The target is a DUF2508 domain-containing protein from Kroppenstedtia.

Target sequence: MGLRFFSREKDCKSRFEEIRDEMNATRREWERTKEQLDHLTDPDLVDSAIYRLNSLEKRCVFLMKELKAKEAK

Starting binder: MNKEESFELIELFVDLALTSIILVGKRYLESGKDGEKSFKKFFKETKKNLKEIAKLSDEEEKEFLEEQMEKIEKIFEIILKLLKIAEKRREKQ

The two are predicted to dock like this:
């Protein structure tokens, strides 16, 4: 629950809520990658899925950098 | 953003990092192939990412991250030891 409804703010979805939503979306992509990894047998596809897990971690780092950098202004 | 909101995001990342190490380690153990090098590479990237988040964090958050990094590293070492044992058993045959 953000600010009251007669507030005319263009940021009614806070920076934190935006980043949390993106983190949760990243978490859901991670879950899908996990499910793929449980069923994959092709070694190249397994390697690709494992690389994707690291990529998702880096996306989280990027999101945290974005949040912290703008907050520090 | 208050401490609880920032801490929430850090906890989400730590959970993702911890479960990823377990998942990847399990997969390399199941493959029966020498996965030691690849698993070390994966952990190295995870550790780097945890350190990058710690750089952005206040002192309380850093302390939590350091505690969790120790936990994750212990789990990594256990799985790495299992991979090495599996490799040695294959070499003796």
């Amino acid at each position: 629950m953000g600010l009251r409804f007669f507030s005319r703010e263009k940021d009614c979805k806070s920076r934190f809520e935006e980043i949390r939503d993106e983190m949760n979306a990243t978490r859901r992509e991670w879950e899908r990658t996990k499910e793929q990894l449980d069923h994959l047998t092709d070694p190249d596809l397994v390697d690709s899925a494992i690389y994707r897990l690291n990529s998702l971690e880096k996306r989280c780092v990027f999101l945290m950098k974005e949040l912290k950098a703008k907050e520090a202004k | 953003m208050n401490k609880e909101e920032s801490f929430e995001l850090i906890e989400l990342f730590v959970d993702l990092a911890l479960t990823s190490i377990i998942l990847v380690g399990k997969r390399y153990l199941e493959s029966g192939k020498d996965g030691e090098k690849s698993f070390k590479k994966f952990f190295k990237e995870t550790k780097k990412n945890l350190k990058e988040i710690a750089k952005l964090s206040d002192e309380e958050e850093k302390e939590f991250l350091e505690e969790q990094m120790e936990k994750i590293e212990k789990i990594f070492e256990i799985i790495l030891k299992l991979l090495k044992i599996a490799e040695k058993r294959r070499e003796k045959q």

All structures and outcomes here are model predictions, untested by experiment.

## Design 1

Problem: In binder helix 1, L9 packs against target F16, R20, M23 and M64, while R27 contacts target L37, V46 and the L40 backbone. In helix 2, F42 meets target I50, L53 and N54. What do L9->Y, R27->F and F42->L do?

Solution: The design ranks far worse. Y9 loses target F16 and R20, F27 shifts toward T41 and P43, and L42 keeps only I50. Disrupted hydrophobic packing is a likely cause.

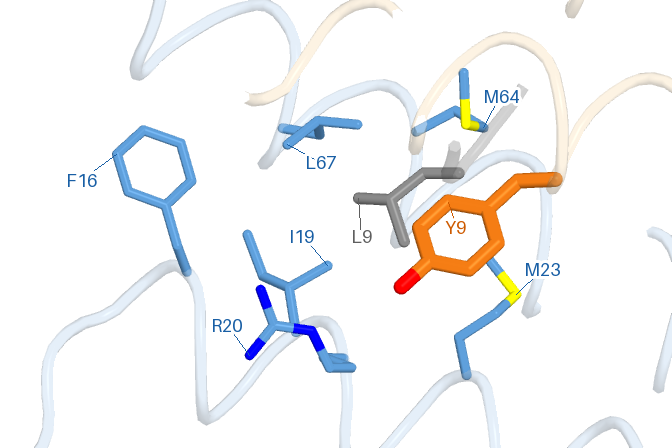
L9->Y near target F16, M23 and M64, with the old side chain gray, the new one orange and target residues blue. The close-ups each come from a single predicted structure, whose polar contacts are dashed; the discussion ignores those that don't recur across predictions.

## Design 2

Problem: Binder helix 2 uses E45 to pair with target K58, and N49 to hydrogen-bond to target E57. How do E45->P and N49->K fare alongside L9->K?

Solution: Predicted affinity falls sharply, and no reliable bound arrangement emerges. A charge in a hydrophobic patch and a proline in a helix are both plausible culprits.

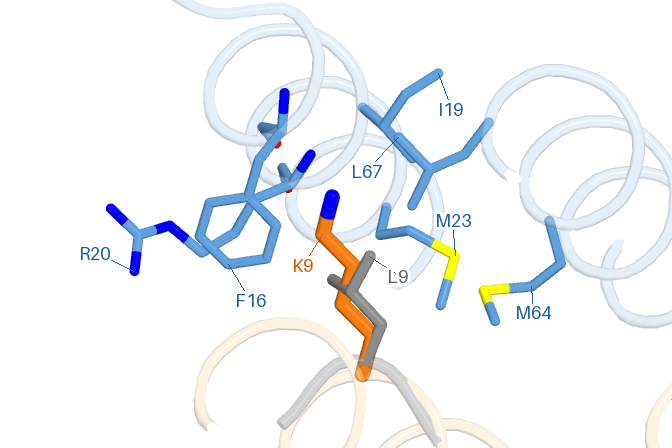
L9->K, overlaid on the earlier pose, near target F16, M23 and M64.

## Design 3

Problem: K84, in binder helix 3, has no lasting contact with the target. Does reversing its charge with K84->E matter?

Solution: The ranking holds steady. E84 also stays clear of the target, which probably explains the indifference.

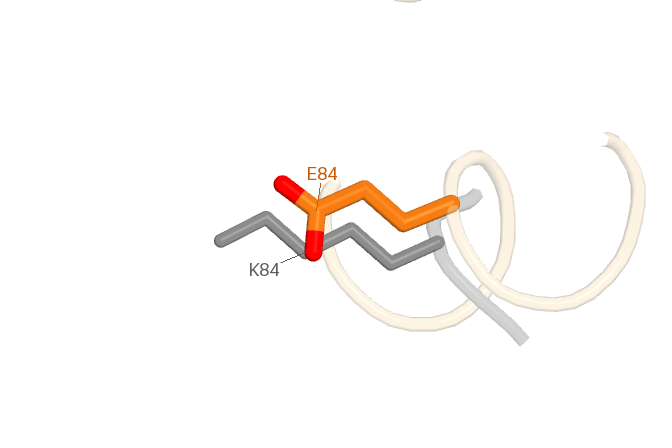
K84->E, with no target residue close enough to draw.

## Design 4

Problem: Along binder helix 1, S6 hydrogen-bonds to target K68, I10 grazes M64, and L23 rests on K34 and L37. What follows from S6->A, I10->Q and L23->Q?

Solution: Predicted affinity is essentially unchanged, so the starting binder stays. A6 loses its bond, but Q23 keeps leucine's partners and hydrogen-bonds to target D38 and the K34 backbone. Gains and losses may cancel.

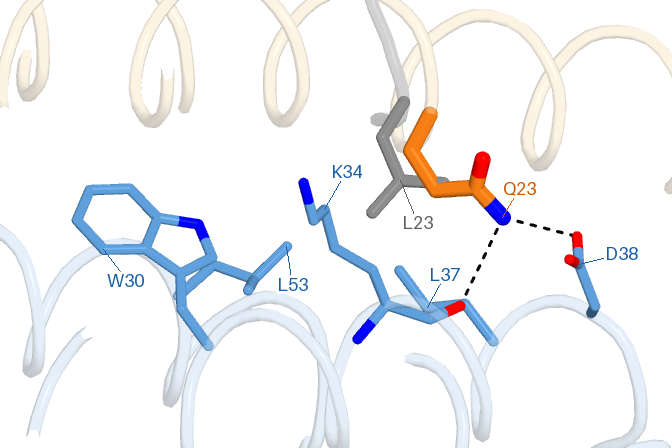
L23->Q near target K34, L37 and D38.

## Design 5

Problem: Binder N49 touches target V61 as well as bonding to E57. What does N49->H do alone?

Solution: It ranks about the same. H49 preserves the hydrogen bond and adds packing against target E57 and K58. Histidine seems to substitute for asparagine without benefiting from the extra contact.

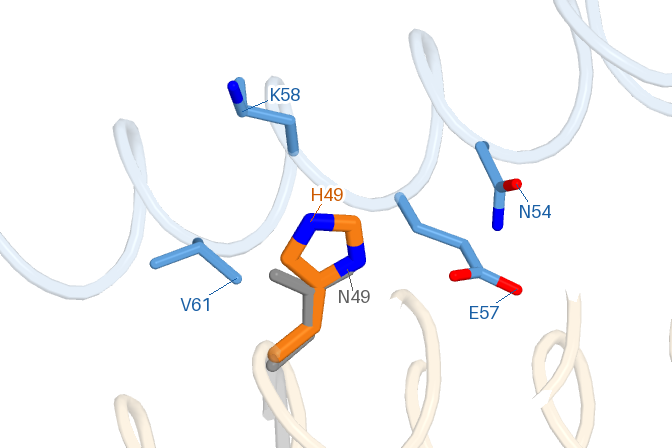
N49->H near target E57, K58 and V61.

## Design 6

Problem: I53, in binder helix 2, lies against target V61 and M64. How does I53->M compare?

Solution: Predicted affinity rises, making this the best design so far, and M53 carries forward. It keeps those partners and reaches target C60, while binder T46 gains a hydrogen bond to target N54. The longer, flexible side chain may fit this hydrophobic patch more closely.

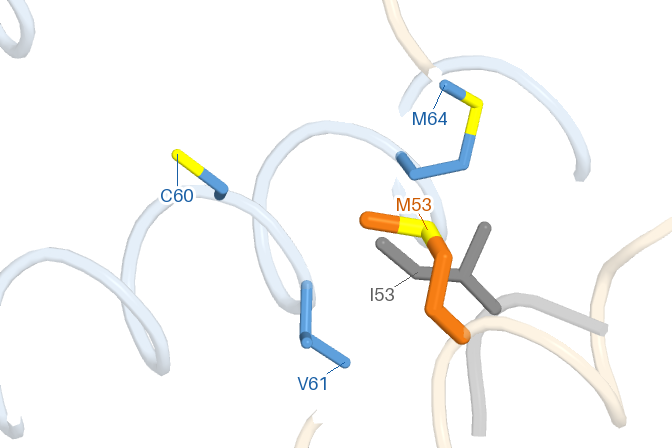
I53->M near target C60, V61 and M64.

## Design 7

Problem: Binder E5 touches target F16, M53 covers C60, V61 and M64, and L56 in helix 2 meets M64 and K65. What happens with E5->Q, M53->A and L56->V?

Solution: The design ranks level with the best design so far, which is retained. Q5 keeps target F16, A53 makes only faint contact, and V56 trades M64 for K68. Binder F13 now reaches target M64, perhaps compensating, so methionine is not indispensable.

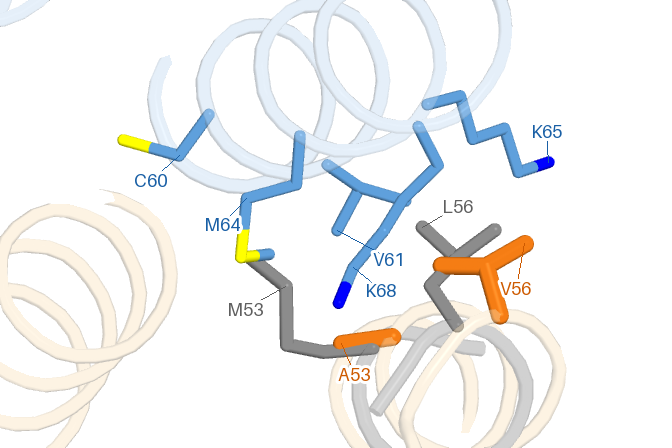
L56->V and M53->A near target V61, M64, K65 and K68.

## Design 8

Problem: In binder helix 1, F13 contacts target E57, C60 and V61, and L16 contacts W30. N49 bonds to target E57. What is the effect of F13->L, L16->Y and N49->W?

Solution: Predicted affinity drops steeply. L13 and W49 both lose target E57, Y16 extends to R27, and binder L9 leaves target F16 and R20. The reshaped side chains may unsettle the fit, though none can be singled out.

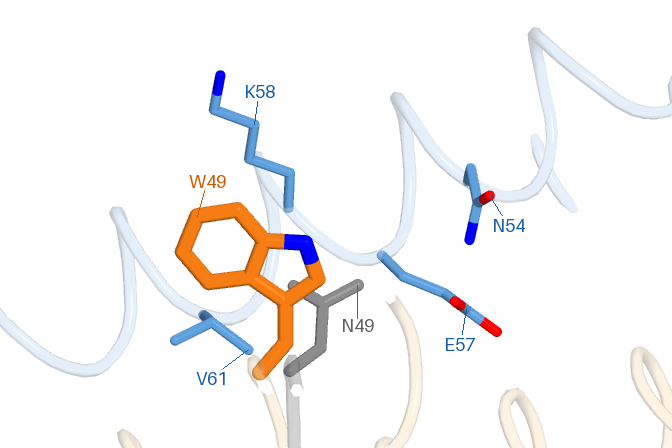
N49->W near target E57, K58 and V61.

## Design 9

Problem: Binder T19, in helix 1, touches target W30. Binder R27 bonds to the target's L40 backbone, and L56 meets M64 and K65. Where do T19->N, R27->T and L56->I leave the design?

Solution: It ranks better, and all three edits join M53 in the best design so far. N19 keeps target W30, T27 gives up the backbone bond, and I56 adds K68 while holding M64 and K65. Binder L23 also gains target W30. Broader packing may help, but no edit is isolated.

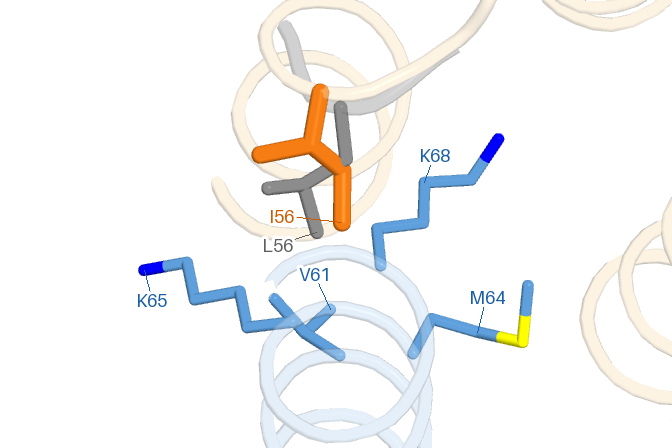
L56->I near target M64, K65 and K68.

## Design 10

Problem: Binder L16 packs against target W30 and E57. E45 forms a salt bridge with target K58, as does E61, in helix 3, with K68. What comes of L16->K, E45->Q and E61->S?

Solution: The result ranks far worse. Both salt bridges vanish, and K16 retains only target W30. Removing acids and adding a lysine probably suits this lysine-bearing surface poorly.

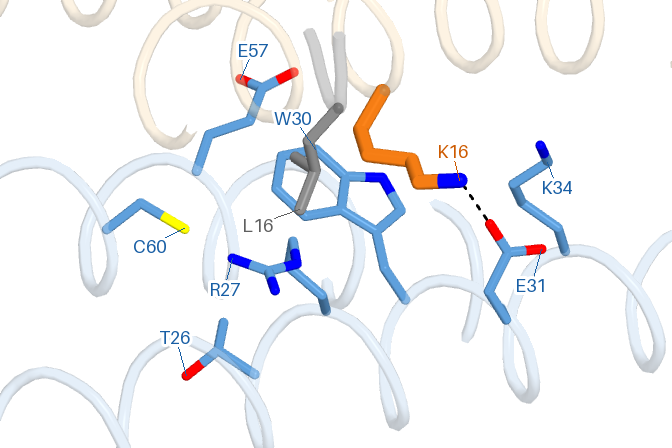
L16->K near target W30, K34 and E57.

## Design 11

Problem: On binder helix 1, S20 hydrogen-bonds to target W30, L23 covers W30, K34 and L37, and Y28 rests on I50. How do S20->V, L23->A and Y28->H fare?

Solution: There is a large fall in predicted affinity. V20 packs against target W30, K34 and L53 but cannot make serine's bond. A23 keeps only K34, and H28 scarcely reaches I50. The new packing apparently cannot offset these losses.

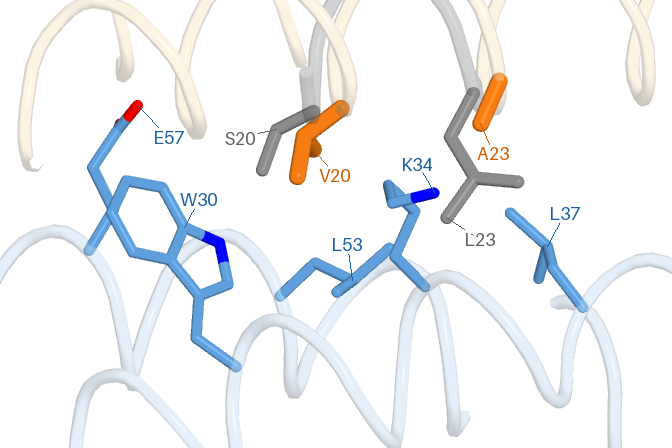
S20->V and L23->A near target W30, K34 and L37.

## Design 12

Problem: Binder I10 touches target M64, F42 sits against I50, L53 and N54, and M53 reaches C60. What do I10->L, F42->Y and M53->I change?

Solution: Predicted affinity stays about level, and the edits are not kept. L10 holds target M64, while Y42 preserves the ring's packing and hydrogen-bonds to E57 and the N54 backbone. I53 loses target C60, so undoing the earlier gain may mask a benefit elsewhere.

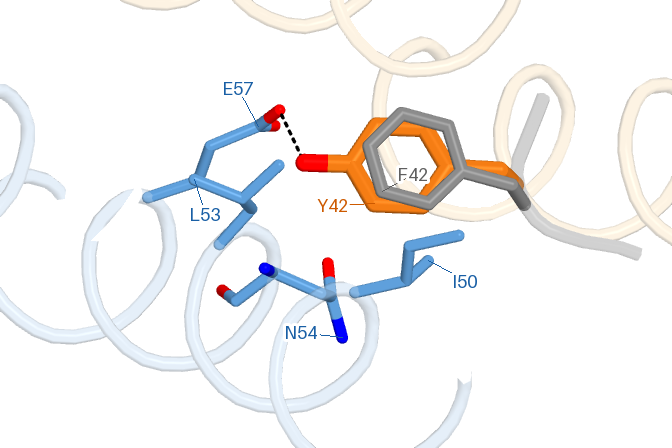
F42->Y near target I50, L53, N54 and E57.

## Design 13

Problem: Binder E5 meets target F16, L16 meets W30 and E57, and K41 in helix 2 brushes Y51. What about E5->I, L16->Y and K41->A?

Solution: This design ranks worse. I5 adds target L67, Y16 exchanges E57 for T26 and R27, and A41 makes no lasting contact. Binder M1 and L9 both lose target F16. As in design 8, tyrosine may be too bulky at position 16.

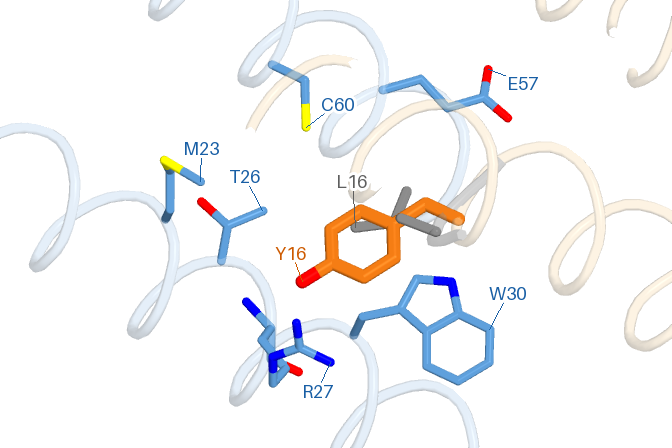
L16->Y near target T26, R27, W30 and E57.

## Design 14

Problem: Binder L9 spans target F16, R20, M23 and M64, and S20 bonds to W30. E52, in helix 2, pairs with target K65. What results from L9->A, S20->P and E52->V?

Solution: Predicted affinity falls a long way. A9 hardly reaches the target, P20 loses the hydrogen bond, and V52 swaps the salt bridge for contact with target V61. An underfilled patch and a proline-strained helix could both contribute.

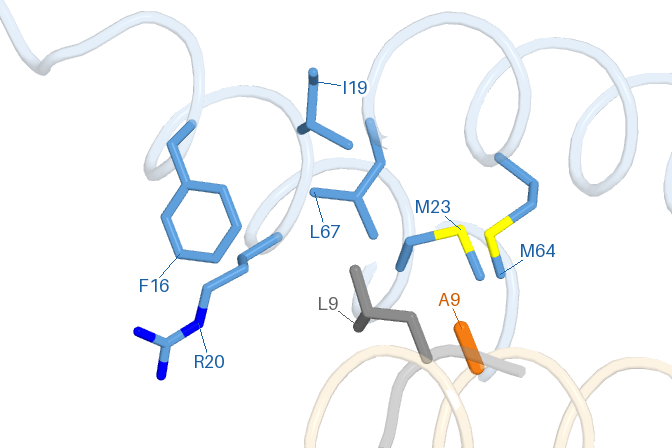
L9->A near target F16, R20, M23 and M64.

## Design 15

Problem: Binder L23 covers target W30, K34 and L37, K26 in the same helix grazes D38, and E52 pairs with K65. How do L23->F, K26->L and E52->L compare?

Solution: Together they rank worse. F23 trades target W30 for D38, L26 has no lasting contact, and L52 loses the salt bridge. Hydrophobic side chains probably make poor partners for target D38 and K65.

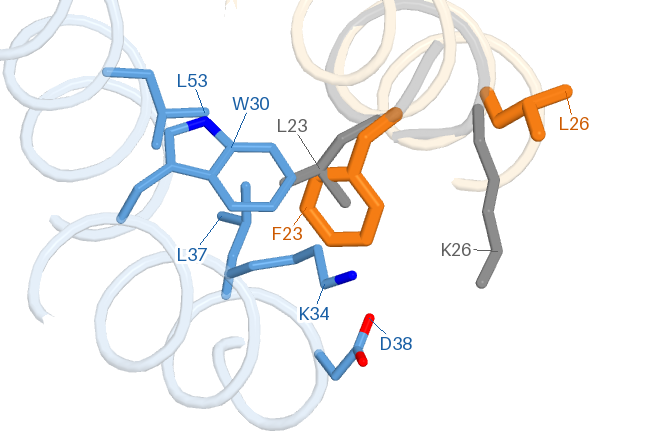
L23->F and K26->L near target K34, L37 and D38.

## Design 16

Problem: Binder I10 lies on target M64, L23 on W30, K34 and L37, and K41 just reaches Y51. What happens with I10->R, L23->P and K41->L?

Solution: Predicted affinity falls. R10 still touches target M64, L41 makes no lasting contact, and P23 keeps only K34. Proline likely costs both packing and helix stability.

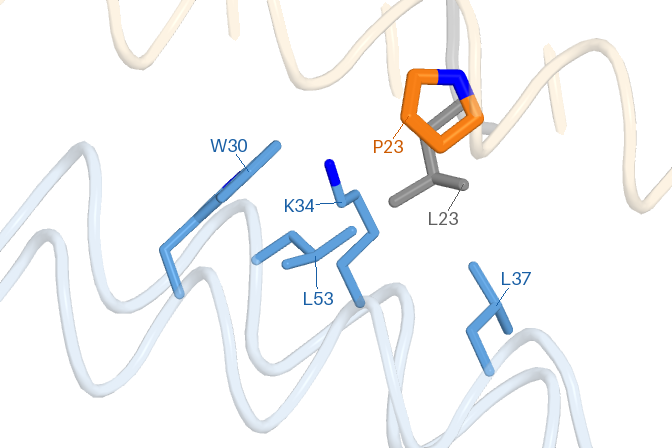
L23->P near target W30, K34 and L37.

## What the predictions favor

The best overall is design 9, which carries T19->N, R27->T, I53->M and L56->I and ranks far better than the start.

Final binder: MNKEESFELIELFVDLALNSIILVGKTYLESGKDGEKSFKKFFKETKKNLKEMAKISDEEEKEFLEEQMEKIEKIFEIILKLLKIAEKRREKQ

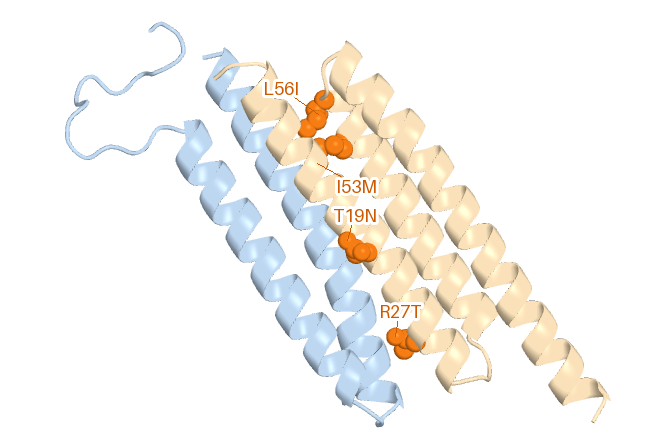
The final complex, with the target pale blue, the binder pale orange and the changed side chains as orange spheres.

The predictions favor hydrophobic packing from binder helices 1 and 2, although most evidence comes from combined edits. Leucine suits binder position 9, against target F16, M23 and M64, and position 16, against W30. Every design replacing either ranks worse. Binder F13 and M53 cover target C60 and V61, with I56 nearby on M64, K65 and K68. Methionine at 53 is the only gain traced to a single edit.

Binder position 42 appears to prefer phenylalanine or tyrosine against target I50, L53 and N54. Position 23 accepts leucine or glutamine against target K34 and L37.

Among polar contacts, the predictions favor keeping binder S20 bonded to target W30, asparagine or histidine at 49 bonded to target E57, and the acids E45, E52 and E61 facing target K58, K65 and K68. They argue against proline in the contacting helices, lysine at binder positions 9 and 16, tyrosine at those same positions, and alanine at 9 or 23.